The target was shikimate kinase from Eubacteriales.

Target sequence: MSKKNVILIGFMGCGKTTVGRELAKKLNFRFIDTDYMVQKEESKSVEKIFDVFGEQYFREIEKNVCYKASNFKNCVISTGGGIIKHEENIANLRKTGIIIYLRATPERIYENLKYDNRRPLLKNKDKFQAICDLLDKRVHLYEKYADITIDINDNSPFILAKIIKNNVKSIL

Starting binder, an 83-residue miniprotein: MSDEEITEEELEQAKKDLEKLDAGNDSFFVKFFNNPRFRQAVIKVLAKDPELFAKFLERFEDFTDNEFLQNLFFDALDEELKK

Co-folded model of the target and the binder:
Amino acid sequence: MSKKNVILIGFMGCGKTTVGRELAKKLNFRFIDTDYMVQKEESKSVEKIFDVFGEQYFREIEKNVCYKASNFKNCVISTGGGIIKHEENIANLRKTGIIIYLRATPERIYENLKYDNRRPLLKNKDKFQAICDLLDKRVHLYEKYADITIDINDNSPFILAKIIKNNVKSIL
Amino acid sequence: MSDEEITEEELEQAKKDLEKLDAGNDSFFVKFFNNPRFRQAVIKVLAKDPELFAKFLERFEDFTDNEFLQNLFFDALDEELKK
Repeated sequence: MSKKNVILIGFMGCGKTTVGRELAKKLNFRFIDTDYMVQKEESKSVEKIFDVFGEQYFREIEKNVCYKASNFKNCVISTGGGIIKHEENIANLRKTGIIIYLRATPERIYENLKYDNRRPLLKNKDKFQAICDLLDKRVHLYEKYADITIDINDNSPFILAKIIKNNVKSIL
Repeated sequence: MSDEEITEEELEQAKKDLEKLDAGNDSFFVKFFNNPRFRQAVIKVLAKDPELFAKFLERFEDFTDNEFLQNLFFDALDEELKK
């Protein structure tokens, strides 16, 4: 079965949205964010959906979005936070998508989450350690699910998108 | 900013709610994102309690990967830590 989509997974702050948009441009694909799809289907923000209907309802809509997205073609799909916790979501996306893990160091993740360049994490060792510990717990899931792992290192989103395109070109 | 307006009672309630966070409690995050005073109280507790911070971070990472929500949380936390 040929793969029609590219699926981005990774820890918070790894750049899924930014790299995904750039990759979609390079592939002439649509860019889709699963949280955005949920908001469009419900005509409500994620916050409003949780407020009115609760998390269980949000997760059911999220599952439906993953199922619908698996029937799309020529999409780069950035995944929401809870998607990798439910193997059914991954199984659906994998039917037509190549799963790419964007792997980043804890330092890089924290820098991406903060944008201001002052690096307050150096003043907050316990917060940085909590990020490291959580990432360590999650790495095995990302690596288990990934078809291809790409280290983000110091590369720009433009360079990362080029690397990913070269890795997936023969498979699409 | 309005840190002086958060009462001791609000801080204690935020701490209790964080301690209960272990079990798929979607009402916590609904309140967190929709109630600025509750969010502010939670942030003040998280800034001072490493164990509760680690617990919150794990559940938050599971909850959503939405960049807007992530920025809202980390910006508020950073602002509190500067004090």

Every structure and outcome described here came from prediction, and none from experiment.

We began with Pro50→Asp in the binder's fourth helix, where the proline lay against the target's Asp126. For this mutant, predicted affinity rose sharply over the start, and it became the parent sequence. Asp50 formed a salt bridge with the target's Lys127, which apparently outweighed having the like charge of Asp126 nearby.

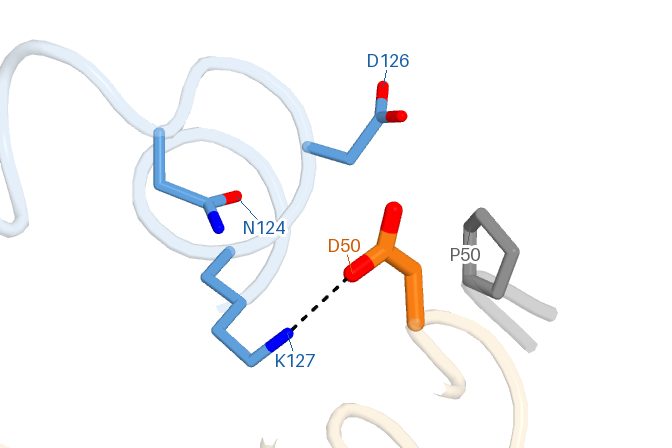
Pro50→Asp beside target Asn124, Asp126 and Lys127, with the old side chain gray, the new one orange and target residues blue. Here and below, any dashes link polar atoms that lie close in one sampled model; the text goes by what most predictions agree on, which may be fewer bonds.

Next came Phe60→Val with Thr64→Lys. Phe60 grazed the target's Met12, and Thr64, in a binder loop, hydrogen-bonded to the target's Asp35. Modelled recognition of the target was poorer, so the parent stayed. Val60 still grazed Met12, but Lys64 made no salt bridge to replace the hydrogen bond. That loss may have mattered, though the substitutions were not separated.

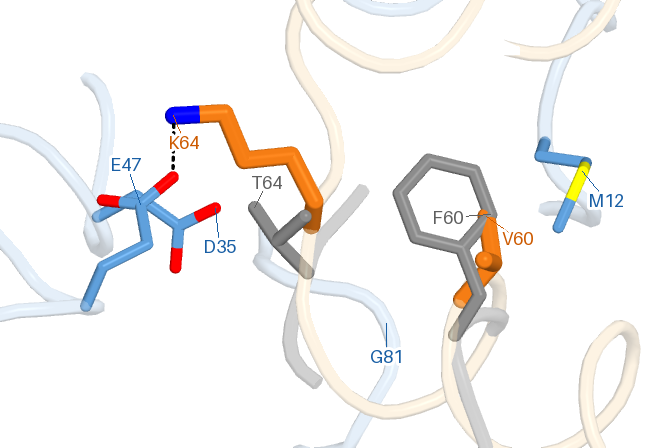
Thr64→Lys and Phe60→Val near target Met12, Asp35, Glu47 and Gly81.

We then combined Glu61→Gln and Asn71→His. Glu61 lay against the target's Phe11, Met12 and Leu134, with a salt bridge to Arg138 and a hydrogen bond to Tyr142. Asn71, in the binder's fifth helix, only brushed target Asn112 and Leu113. This interface was predicted to bind better, and both substitutions were carried forward. Gln61 lost the salt bridge, kept the other contacts and hydrogen-bonded to the Met12 backbone. His71 settled against target residues 113 to 115, hydrogen-bonding to Tyr115 and the Asn112 backbone. Either could have supplied the gain.

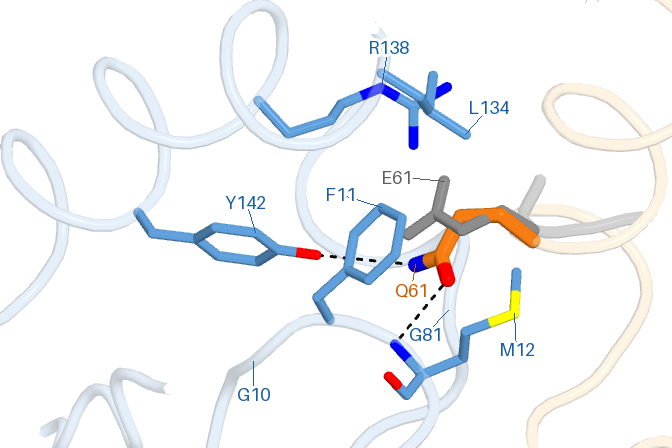
Glu61→Gln among target Phe11, Met12, Leu134, Arg138 and Tyr142.

Gln61→Leu with Phe74→Ala altered that glutamine along with a ring resting on the target's Met12, Leu113 and Leu121. The pair was predicted to reduce affinity greatly against the parent sequence, and no reliable binding mode emerged. Leucine cannot make the glutamine's side-chain hydrogen bonds, and alanine cannot fill the ring's space, so either might have been responsible.

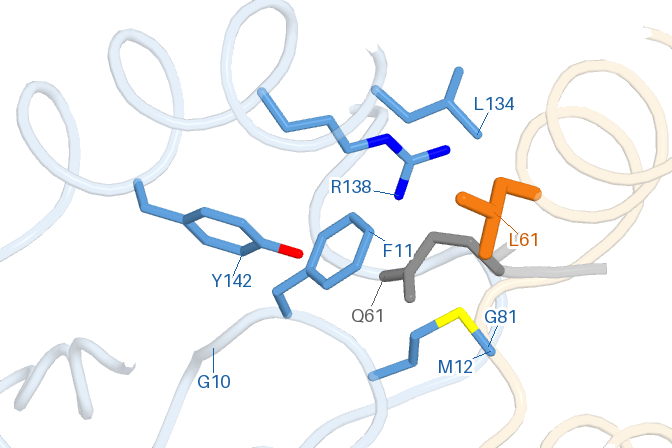
Gln61→Leu among target Phe11, Met12, Leu134, Arg138 and Tyr142.

Leu57→Asn changed a fourth-helix residue nestled among the target's Met12, Ala130, Ile131 and Leu134. Incorporating it cut predicted affinity severely, leaving the binder without a dependable placement. Those neighbours are all nonpolar, and an amide among them would probably give up water without finding hydrogen-bond partners.

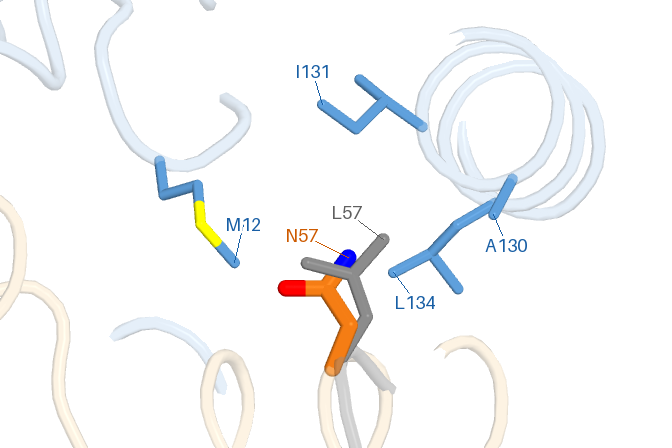
Leu57→Asn overlaid on the parent's pose, with target Met12, Ala130, Ile131 and Leu134.

In the mutant carrying Asp49→Ser and Leu77→Thr, the original residues had only skimmed the target's Lys127 and Leu121, respectively. The complex was expected to form far less readily, and its arrangement was uncertain. Such faint contacts did not explain the result. The substitutions may instead have unsettled the binder's own fold.

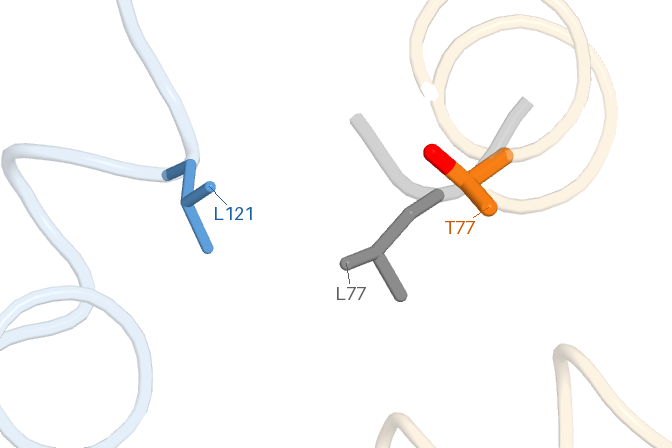
Leu77→Thr overlaid on the parent's pose, beside target Leu121.

Glu67→Lys reversed a fifth-helix charge in light contact with the target's Thr17 and Thr18. Computed affinity fell relative to the parent sequence. Lys67 merely brushed target Thr18 and Asn112, while elsewhere the binder's Ser27 lost a hydrogen bond to target Asp51. The local contacts offered no clear cause.

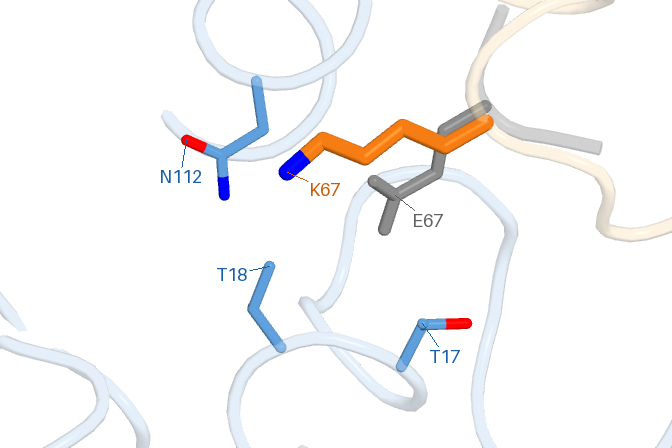
Glu67→Lys near target Thr17, Thr18 and Asn112.

Then came Ala54→Gln with Asp78→His. Ala54 grazed the target's Ala130. Asp78, in the fifth helix, lay on target Pro120, formed a salt bridge with Lys114, and hydrogen-bonded to Tyr110 and the Leu121 backbone. Predicted recognition was much poorer. His78 kept none of those polar bonds, Gln54 made only glancing contacts, and the binder's Leu57 and Gln61 lost their holds on target Ala130 and Tyr142. Crowding at position 54 or the missing bonds at 78 could have accounted for it.

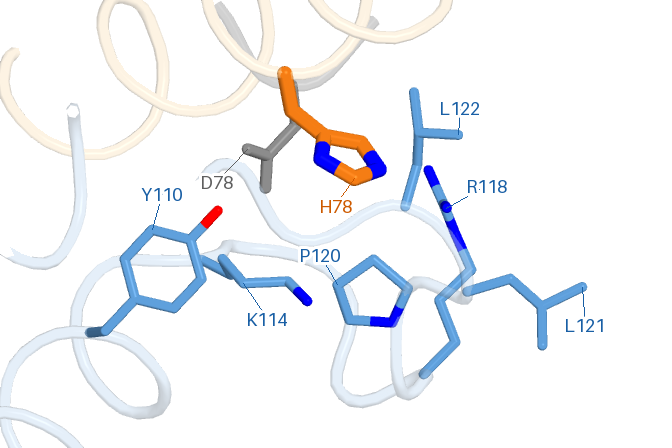
Asp78→His near target Tyr110, Lys114, Pro120 and Leu121.

Phe60→Trp enlarged the ring at the edge of the target's Met12. The modelled interface bound about as well as before, and the parent was retained. Trp60 made fuller contact with Met12, but the binder's Phe74 lost its own, suggesting that one contact had been traded for another.

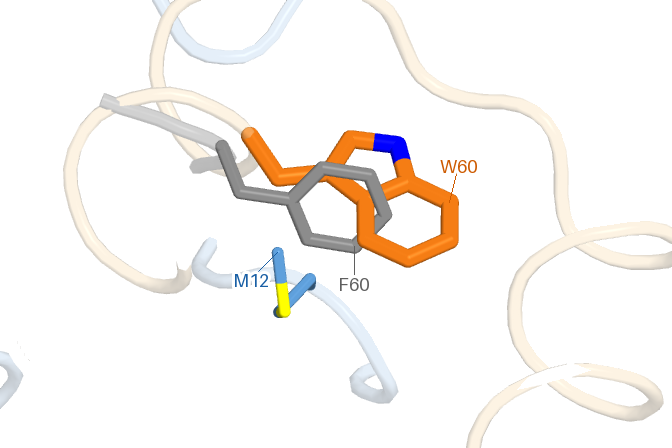
Phe60→Trp beside target Met12.

Asp62→Lys reversed a fourth-helix charge that formed salt bridges with the target's Lys85 and Arg138, while its backbone hydrogen-bonded to target Arg59. Compared with the parent sequence, it was predicted to reduce affinity sharply. Both bridges vanished, Lys62 sat close to Arg138, and the binder's neighbouring Gln61 lost both hydrogen bonds. Repulsion within this basic patch was the likely cause.

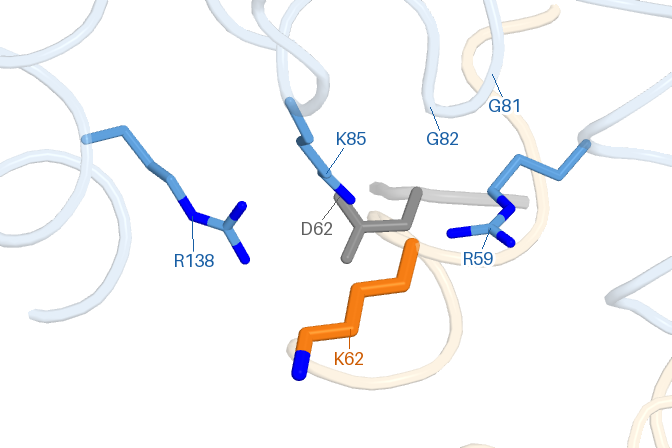
Asp62→Lys among target Arg59, Gly82, Lys85 and Arg138.

Asp78→Leu was paired with Lys82→Arg. Asp78 held its polar bonds to target Tyr110, Lys114 and Leu121, while Lys82 touched target Pro120 near the like-charged Arg118. Incorporating the pair lowered predicted affinity. Leu78 rested on Lys114 and Leu121 without any polar bonds, and Arg82 met another positive residue, the target's Arg119. Both changes were plausible liabilities.

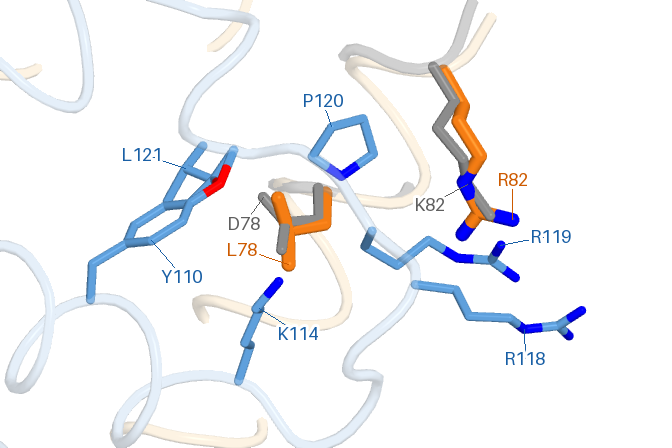
Asp78→Leu and Lys82→Arg near target Tyr110, Lys114, Arg118, Arg119, Pro120 and Leu121.

Asp78→Asn took the charge from that same partner of target Tyr110 and Lys114 while preserving its shape. The complex was expected to form about as readily, and the parent stayed. Asn78 lost the salt bridge and the bond to the Leu121 backbone but kept the hydrogen bond to Tyr110. Charge therefore seemed dispensable here, whereas the Tyr110 bond, absent with histidine and leucine, may have counted for more.

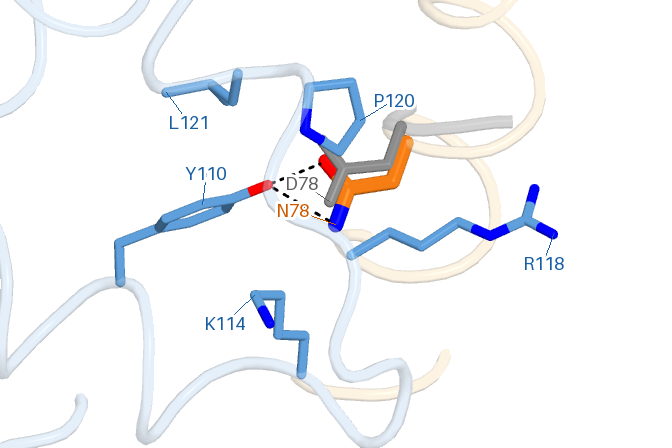
Asp78→Asn near target Tyr110, Lys114, Pro120 and Leu121.

Val30→Glu lay in the binder's second helix, where the valine touched the target's Glu47 and Asp51. Predicted affinity rose, and this mutant became the parent sequence. Glu30 kept both contacts and reached target Lys48, while the binder's Asp65 gained contacts with target Lys16 and Gly80. A longer polar side chain may have suited this charged surface, although no salt bridge formed and the nearby Asp51 made the gain hard to explain by charge.

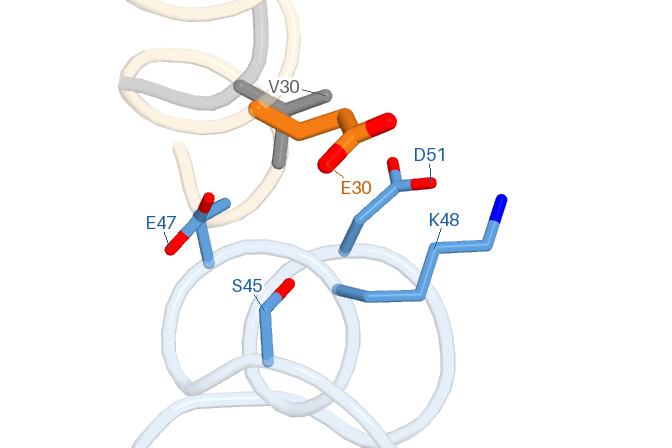
Val30→Glu beside target Glu47, Lys48 and Asp51.

Asp62→Glu lengthened the side chain bridging target Lys85 and Arg138, at a position that now also had a backbone hydrogen bond to target Gly82. Modelled recognition was poorer. Both salt bridges survived, but Glu62 approached the target's Glu55, the Gly82 bond disappeared, and the binder's Gln61 lost its hydrogen bonds to target Met12 and Tyr142. The site appeared to select for length as well as charge.

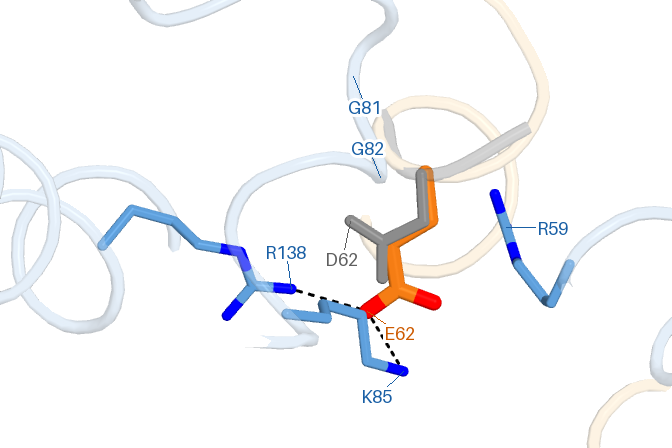
Asp62→Glu among target Arg59, Gly82, Lys85 and Arg138.

Asp62→His with Leu81→Glu replaced that same bridging aspartate and a fifth-helix leucine touching the target's Asn124. This interface was predicted to bind far worse, with no trustworthy pose. Losing the acid between Lys85 and Arg138 would fit the other results at position 62, but Glu81 may have contributed.

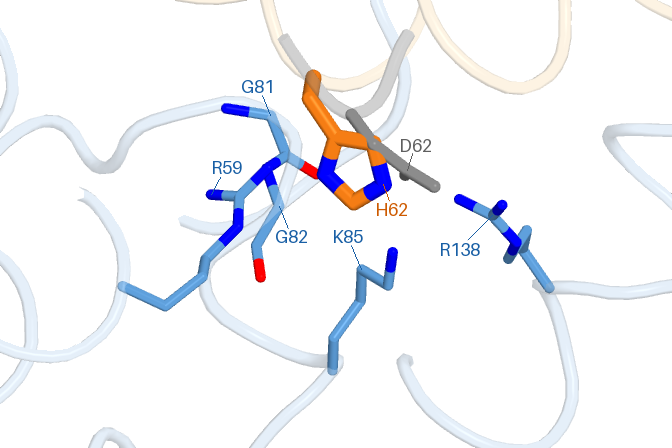
Asp62→His overlaid on the parent's pose, with target Arg59, Gly82, Lys85 and Arg138.

The best design overall thus carried Val30→Glu, Pro50→Asp, Glu61→Gln and Asn71→His. It was predicted to bind far better than the start, with a confidently modelled interface.

Final binder: MSDEEITEEELEQAKKDLEKLDAGNDSFFEKFFNNPRFRQAVIKVLAKDDELFAKFLERFQDFTDNEFLQHLFFDALDEELKK

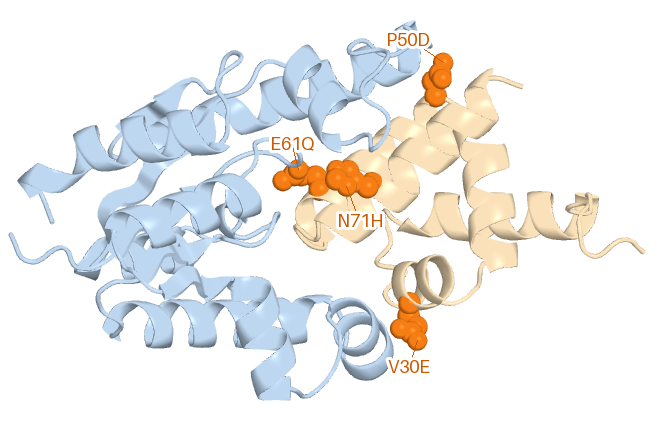
The final complex, with the target pale blue, the binder pale orange and side chains differing from the start as orange spheres.

Taken together, the predictions favored an interface built on the binder's fourth helix: an aspartate at 50 facing target Lys127, a hydrophobic leucine at 57 among Met12, Ala130, Ile131 and Leu134, and a short acid at 62 between Lys85 and Arg138. They also favored glutamate over valine at 30, and accepted phenylalanine or tryptophan at 60 and aspartate or asparagine at 78, both of which bonded to target Tyr110.

Paired substitutions gave more tentative support to a hydrogen-bonding glutamine at 61 with histidine at 71, to threonine at 64 against target Asp35, and to the ring at 74 on target Met12 and Leu113. The predictions argued against a polar residue at 57, a longer or positive one at 62, and lysine at 67. They also counselled against changing Asp49 and Leu77 together, little as those binder residues touched the target.